Designing a nanobody against an alphaproteobacterial ribosomal subunit interface protein

The most distinctive residue at this site is an arginine on a helix of the target, a ribosomal subunit interface protein from Alphaproteobacteria. The starting nanobody surrounds it with CDR3, while CDR2 and the framework lie along the same helix.

Target sequence: MTTPLEISFHGVDKSEALEARIQEKFARLHGHFDRITHARVVVSSPNRTDARAKMFTVKVDIGMPGQPPIVINSEGDYTDVFIALRDTFNAAQRKLDATAGKITNTAKRERARRKPAPNGAA

Starting nanobody: QVQLQESGGGLEQAGDSLRLSCAASGLDVSKYNMGWFRQAPGKEREFVAYILGNGGTTYYTNSVKGRFTISRDNAKNTVYLQMNSLKPEDTAVYYCARDSRTPPYDDLDGDYYWGQGTQVTVSS

In silico complex, binder last:
């Protein structure tokens, strides 16, 4: 028995805005993949050597019936946690598309090179 | 053209109930993921509730779970937010939103189509 979405923070202050954004991102993902039964999202701020901007990583762990979990970690560290969430959830979508086994539409999208600039999120 | 028209906002007392409506034109609400967001003074717009087009599964931000209910009336092409047990911290402009294009989506971080907003004010 698990909750639909579990959110954990490590070295990062919990905030309503961040939790709401994670809930929103998962809702949108579930709208695309209706067989998702639960997810875990972990937001972390790893150790760093200087008092520069705080850095974030995001992990998304997605469960579906009768399948191994899908695990996505953000690539590298981010200064903007909301960009880390966007990129990690988009990677989760691509992996779910590939795992669903319907059609390899992920290869077509990668060829189209639709990735936005790192700082240009609307 | 797609249009979303919110209505039903007003001044309420804490503990009261209020139902917001979002009438849609230029789209079929049964085929889209729809949501409600709110923006309090001095704060960023935040997620409140979401309803999936493909089965009606609903999501809520933690602060409204058990108090608010999102629903859809396909015959009226309208999305609702039933707000019970209102609190002063629910005071905000409430926006109806349609998610991006029908599945498959362009991407999960695509923008929403927004309504004009309706003010909800809750006094102690």
């Amino acid at each position: 028995m698990t909750t639909p979405l579990e959110i954990s923070f490590h070295g990062v202050d919990k905030s309503e805005a961040l939790e709401a954004r994670i809930q929103e991102k998962f809702a949108r993902l579930h709208g695309h993949f209706d067989r998702i039964t639960h997810a875990r999202v972990v937001v972390s701020s790893p150790n760093r050597t200087d008092a520069r901007a705080k850095m974030f990583t995001v992990k998304v762990d997605i469960g579906m019936p009768g399948q191994p979990p899908i695990v996505i970690n953000s690539e590298g560290d981010y200064t903007d946690v909301f960009i880390a969430l966007r990129d990690t959830f988009n990677a989760a979508q691509r992996k779910l598309d590939a795992t669903a086994g319907k059609i390899t539409n992920t290869a077509k999208r990668e060829r189209a090179r639709r990735k936005p600039a790192p700082n240009g999120a609307a | 053209q797609v249009q979303l028209q919110e209505s039903g906002g007003g001044l309420e007392q804490a503990g009261d109930s209020l139902r917001l409506s979002c009438a849609a034109s230029g789209l079929d609400v049964s085929k889209y993921n729809m949501g409600w967001f709110r923006q309090a003074p001095g704060k960023e717009r935040e997620f409140v509730a979401y309803i999936l087009g493909n089965g009606g599964t609903t999501y809520y931000t933690n602060s409204v779970k058990g108090r608010f209910t999102i629903s859809r009336d396909n015959a009226k092409n309208t999305v609702y937010l039933q707000m019970n047990s209102l609190k002063p911290e629910d005071t905000a402009v409430y926006y109806c939103a349609r998610d991006s294009r029908t599945p498959p989506y362009d991407d999960l971080d695509g923008d929403y189509y927004w309504g004009q907003g309706t003010q909800v004010t809750v006094s102690s």

Numbering runs sequentially along each chain, not by an antibody scheme, and that arginine is target Arg28. All structures and binding effects here come from computation, not measurement. Each variant changes the baseline, meaning the best binder so far.

1. Leu108Ile/Gly110Asn changes two CDR3 residues whose backbones hydrogen-bond to target Arg28; the leucine also rests against target Leu29, Phe89 and Gln93. The binder bearing this pair is predicted to perform like the baseline, which stays. The pose shifts and both bonds disappear, but binder Pro103 and Pro104 reach target Gln93 and Asn90, perhaps compensating.

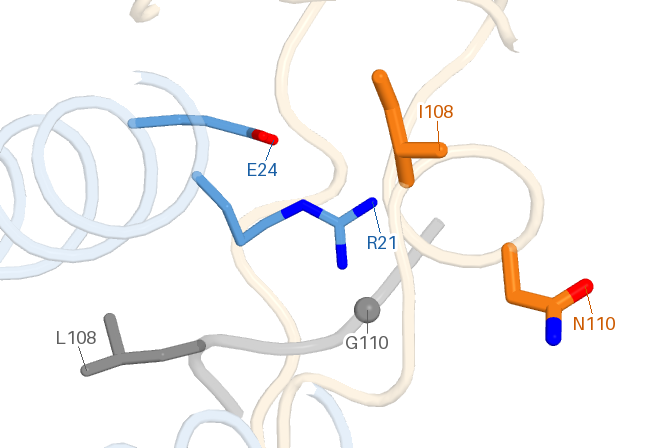
Leu108Ile/Gly110Asn near target Arg21 and Glu24, with the old binder laid onto the new pose, old side chains gray, new ones orange and target residues blue. Throughout, dashed lines are the polar contacts of just the one model drawn; the description keeps to bonds found in a majority of the models.

2. Pro103Arg/Pro104Arg replaces two CDR3 prolines that have no stable target contact. Predicted binding goes up, and both changes are kept. In a shifted pose, binder Arg103 hydrogen-bonds to the backbone of target His32, while Arg104 grazes target Gln93. The new bond or a less constrained loop may help.

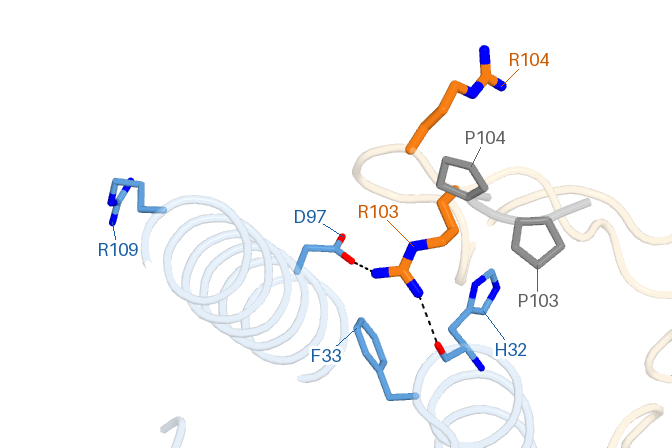
Pro103Arg/Pro104Arg with target His32, Phe33, Asp97 and Arg109.

3. Asp111Asn neutralizes a CDR3 residue that only brushes target Arg28. With this change the modelled complex is weaker, so the aspartate stays. The asparagine sits much as before, but binder Leu108 loses a backbone hydrogen bond to target Gln93, suggesting an indirect effect on the loop.

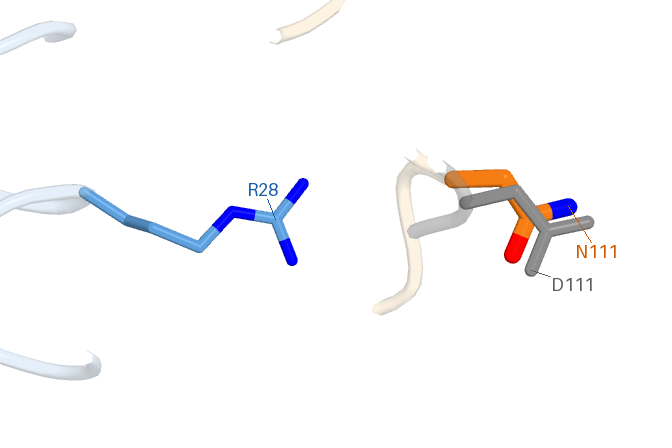
Asp111Asn beside target Arg28, with the old binder laid onto the new pose.

4. Tyr59Arg/Arg103His/Arg104Tyr/Asp107Glu alters CDR2 and CDR3. The tyrosine lies against target Phe26, Ala27 and His30, hydrogen-bonding to the last; Arg103 bonds to target His32, and the others skim target Gln93. Carrying these changes, the binder is predicted to bind far worse than the baseline. No reliable pose emerges. Losing the ring at 59 is one plausible cause among several.

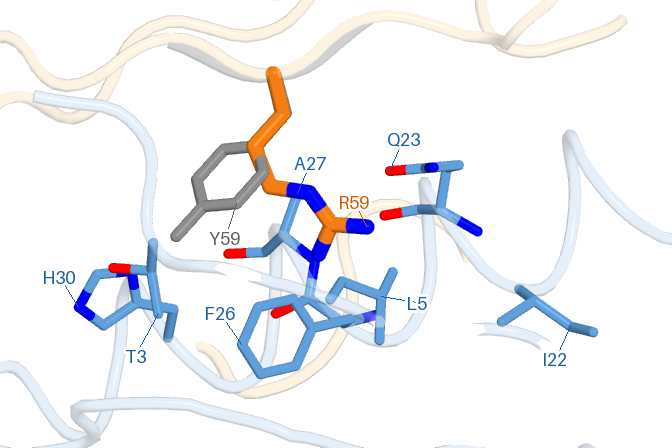
Tyr59Arg laid onto the earlier pose, near target Phe26, Ala27 and His30.

5. Tyr32Ser/Asn33His/Tyr50Trp/Tyr105Phe spans all three CDRs. Binder Asn33 grazes target Gly31, Tyr50 lies against target Ala27 and Arg28, and the other two lack steady contacts. When the set enters the baseline, predicted binding improves, and all four are carried forward. His33 now presses against target Gly31 and hydrogen-bonds to its backbone, Trp50 covers target Ala27, and Phe105 brushes target Gln93. Small target residues leave room for rings, which may explain the shared gain.

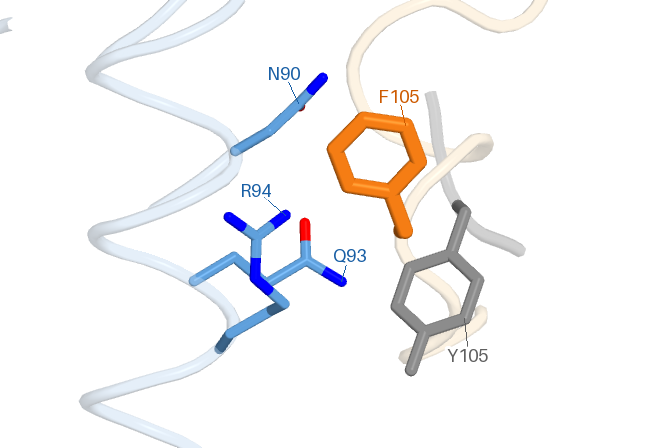
Tyr105Phe with target Asn90, Gln93 and Arg94.

6. Asp99Trp/Thr102Arg/Asp107Asn/Tyr112Glu reworks CDR3. Asp99 forms a salt bridge with target Arg28, while Tyr112 leans on that arginine and hydrogen-bonds to target Glu24; the others have no regular partner. This binder is predicted to underperform the baseline by a wide margin. It cannot be placed with confidence, possibly because it loses the salt bridge and brings an acid near target Glu24.

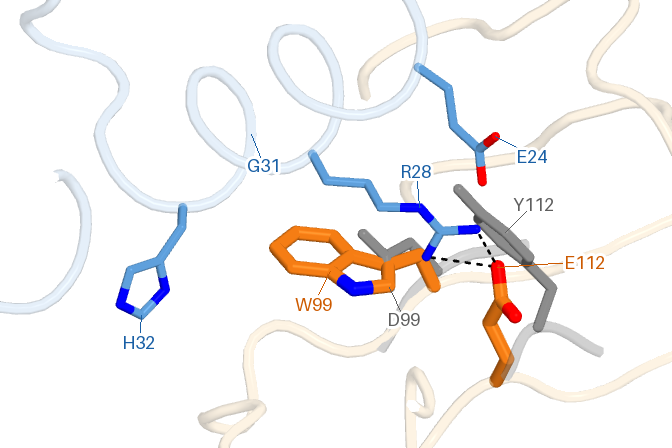
Asp99Trp/Tyr112Glu with target Glu24, Arg28, Gly31 and His32.

7. Asp99Met alone replaces the acid paired with target Arg28. Computed binding goes down, so the change is dropped. Methionine contacts target Ala27 and Arg28, but the salt bridge goes, as does binder Gly110's backbone bond to Arg28. Nonpolar contact seems a poor substitute for charge pairing, even with a new salt bridge from binder Arg103 to target Asp97.

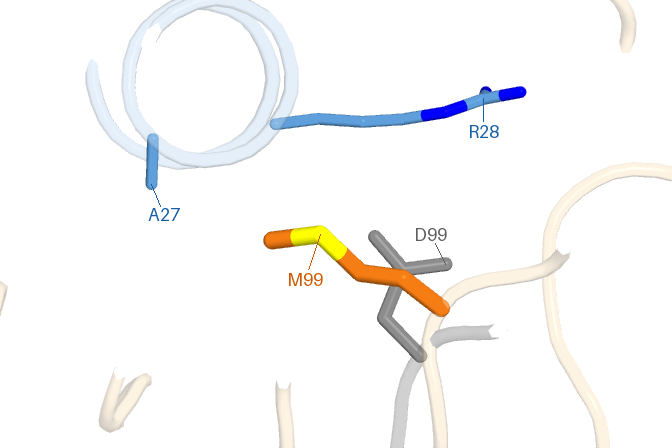
Asp99Met with target Ala27 and Arg28.

8. Leu52Thr shortens a CDR2 side chain resting on target His30 and Gly31. With it, the predicted complex is far weaker than the baseline's. There is no dependable pose to inspect, but the more polar, beta-branched threonine probably cannot cover this patch as leucine does.

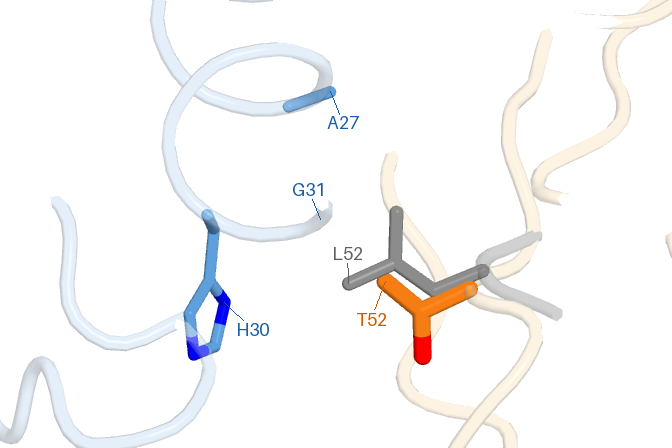
Leu52Thr with target Ala27, His30 and Gly31.

9. Asn54Asp/Asp99Trp changes a CDR2 residue hydrogen-bonded to target Asp34, along with the acid that pairs with target Arg28. Carrying both, the binder is expected to bind far worse than the baseline. Its placement is uncertain. The missing salt bridge is again a suspect, and repulsion from target Asp34 could add to it.

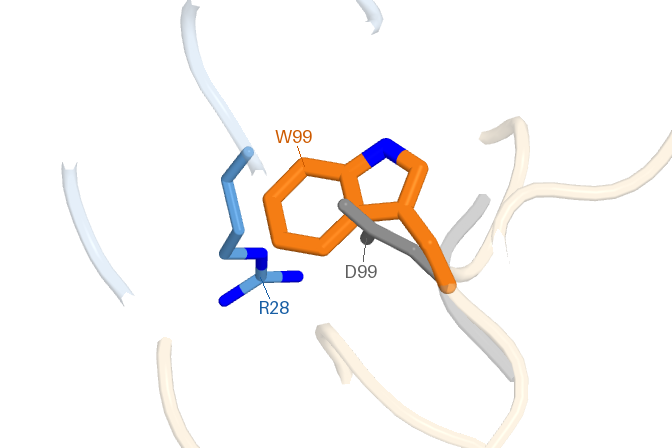
Asp99Trp laid onto the earlier pose, beside target Arg28.

10. Tyr59Phe/Tyr112Asn replaces the tyrosines that hydrogen-bond to target His30 and Glu24, respectively. When the pair enters the baseline, predicted binding declines, and neither is kept. The pose shifts: Phe59 retains most of its packing without the bond, Asn112 disengages, and binder Leu108 leaves target Leu29 and Phe89. Both positions may prefer a ring that can also hydrogen-bond.

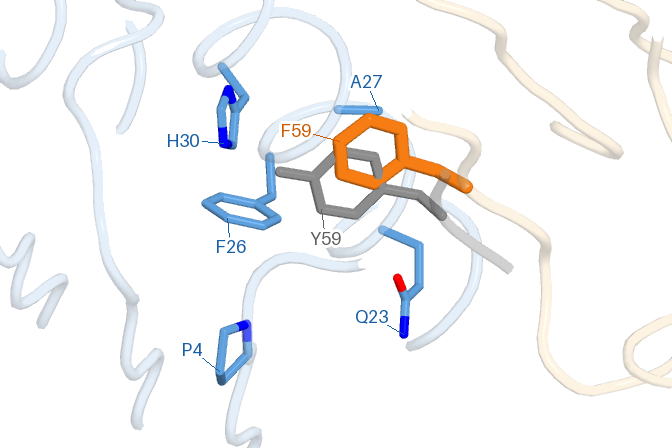
Tyr59Phe with target Pro4, Gln23, Phe26, Ala27 and His30.

11. Leu108Val/Asp111Glu/Tyr112Trp/Tyr113Leu alters the end of CDR3. Leu108 nestles among target Arg28, Leu29, Phe89 and Gln93, Asp111 skims target Arg28, Tyr112 bonds to target Glu24, and Tyr113 has no steady partner. The resulting binder is predicted to underperform the baseline. Val108 touches target Asn90 and Gln93 but misses Leu29 and Phe89, while Trp112 stays on target Arg28 without bonding to Glu24. These losses probably outweigh Glu111's new backbone bond to the arginine.

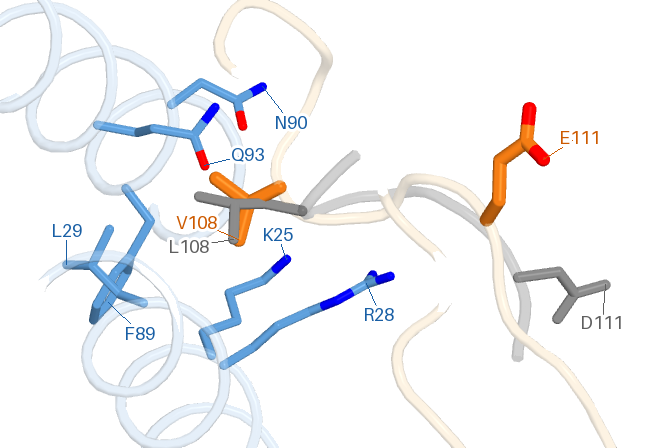
Leu108Val/Asp111Glu with target Arg28, Leu29, Phe89, Asn90 and Gln93.

12. Tyr59His swaps the ring that lies against target Pro4, Phe26, Ala27 and His30. Modelled binding goes up, making this the new baseline. Histidine gives up target Pro4 but keeps the other contacts, including the His30 hydrogen bond, and binder Asn62 gains a bond to target Gln23. The smaller polar ring may let the nearby framework settle against the helix.

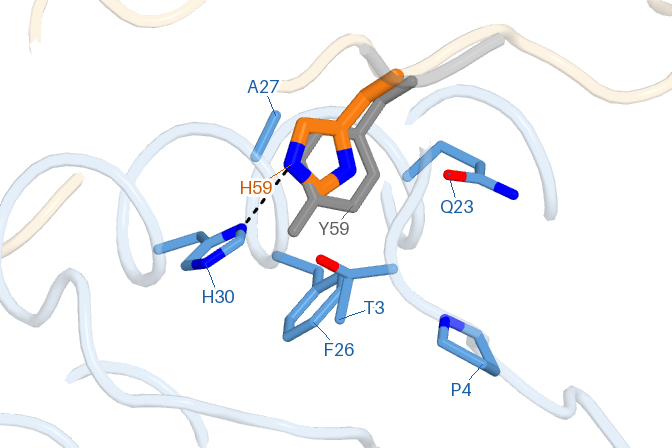
Tyr59His with target Pro4, Gln23, Phe26, Ala27 and His30.

13. Leu52Met/Asp99Tyr/Leu108Phe/Tyr112Trp changes the leucine on target His30 and Gly31, plus three residues surrounding target Arg28. With these changes, the computed complex is far weaker than the baseline's. No trustworthy pose results; crowding by larger rings and loss of the salt bridge are both plausible causes.

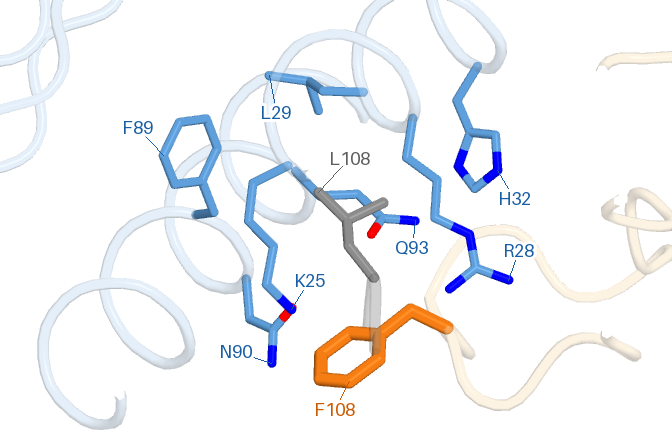
Leu108Phe laid onto the earlier pose, near target Arg28, Leu29, Phe89 and Gln93.

14. Gly110Glu/Asp111Asn changes a glycine whose backbone bonds to target Arg28 and an aspartate that grazes it. Carrying both, the binder is predicted to bind like the baseline, which stays. Glu110 keeps the bond, which needs no particular side chain. Since Asp111Asn alone hurts an earlier baseline, the neighboring acid may be replacing its charge.

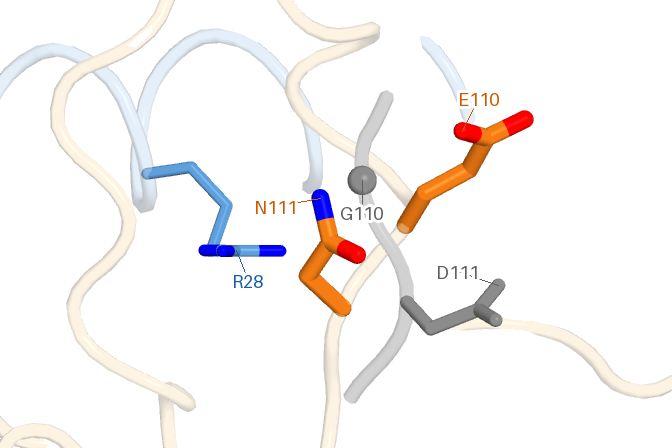
Gly110Glu/Asp111Asn beside target Arg28.

15. Trp50Ile/Asp99Asn replaces the ring over target Ala27 and the acid facing target Arg28. When the pair enters the baseline, predicted binding declines, so it is dropped. In a shifted pose, Ile50 hardly reaches the helix, Asn99 touches the arginine without a salt bridge, and binder His33 loses its bond to target Gly31. Lost charge and lost bulk may both contribute.

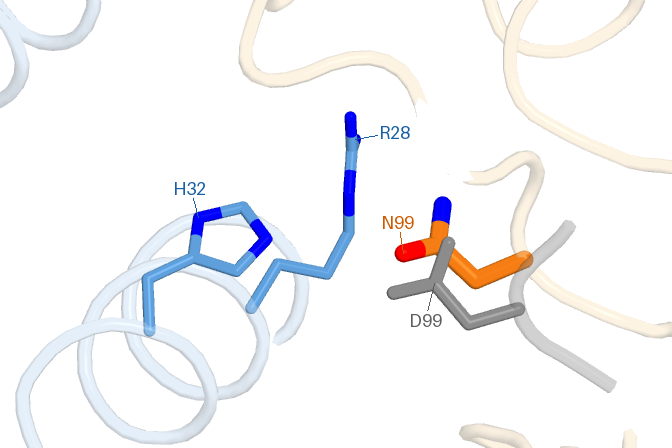
Asp99Asn with target Arg28 and His32.

16. Trp50Tyr/His59Tyr/Arg104Gly/Asp109Glu restores two starting tyrosines and alters CDR3. Trp50 covers target Ala27, His59 bonds to target His30, Asp109 touches target Arg86, and Arg104 has no steady contact. This binder is predicted to fall far short of the baseline. Both tyrosines still meet the helix and Gly104's backbone bonds to target Gln93, but Glu109 disengages, and binder Thr58 and Tyr60 lose backbone bonds to target Met1 and Gln23. The contacts do not fully explain so large a drop.

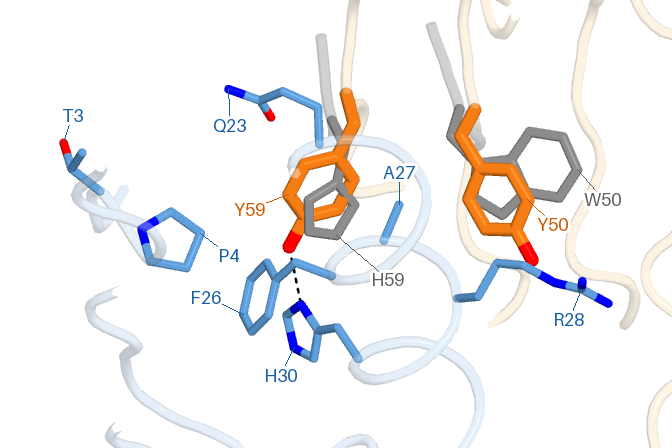
His59Tyr/Trp50Tyr with target Gln23, Phe26, Ala27, Arg28 and His30.

17. Asn54Arg/Thr57Asp/His59Tyr/Gly110Glu mostly affects CDR2. Asn54 skims target Gly31 and Asp34, Thr57 rests on target Thr2 and His30, and His59 and Gly110 bond to target His30 and Arg28, respectively. With this set the modelled complex is about as tight, and the baseline stands. The pose shifts, leaving Arg54 and Glu110 without stable partners. New hydrogen bonds, including binder Asp57 to target Thr3 and binder Asp99 to target His32, may offset the losses.

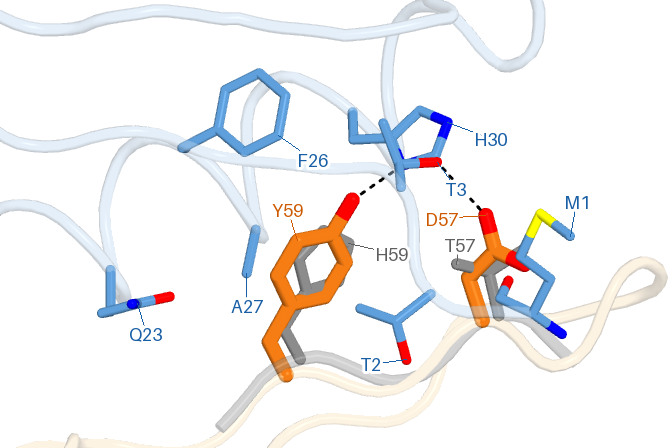
His59Tyr/Thr57Asp with target Thr2, Thr3, Phe26, Ala27 and His30.

The best design overall is variant 12, which carries Tyr32Ser/Asn33His/Tyr50Trp/Tyr59His/Pro103Arg/Pro104Arg/Tyr105Phe. It is predicted to bind far better than the start, with a confidently modelled interface.

Final nanobody: QVQLQESGGGLEQAGDSLRLSCAASGLDVSKSHMGWFRQAPGKEREFVAWILGNGGTTHYTNSVKGRFTISRDNAKNTVYLQMNSLKPEDTAVYYCARDSRTRRFDDLDGDYYWGQGTQVTVSS

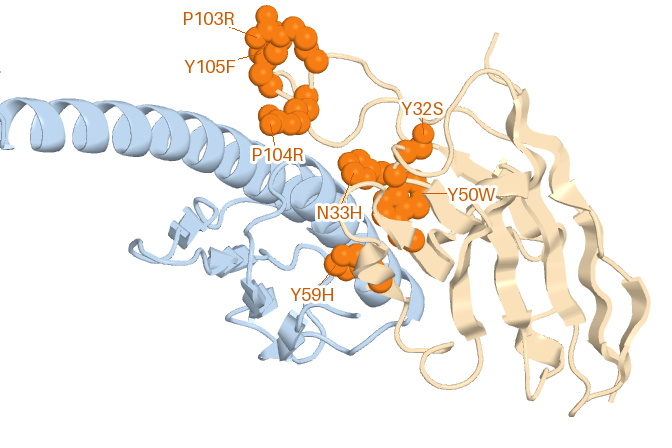
The whole final complex, with the target pale blue, the binder pale orange and side chains that differ from the start as orange spheres.

The predictions favor a binder that encloses target Arg28. That means an aspartate at 99 for the salt bridge, backbone hydrogen bonds from 108 and 110, and a tyrosine at 112 that also bonds to target Glu24. Leucine at 108 reaches the hydrophobic target pair Leu29 and Phe89, although neither 108 nor 112 is tested alone.

Along the helix, they favor leucine at 52 over target His30 and Gly31, and a hydrogen-bonding ring at 59, where histidine beats tyrosine in the direct comparison. Binder Phe37 and Phe47 supply framework packing. The binder's His33 and Trp50, and its arginines at 103 and 104, are supported only as parts of combined changes.

The models argue against threonine at 52 and against giving up the acid at 99: every variant lacking it fares worse, and those with a bulky aromatic there, always alongside other changes, lose a reliable pose altogether.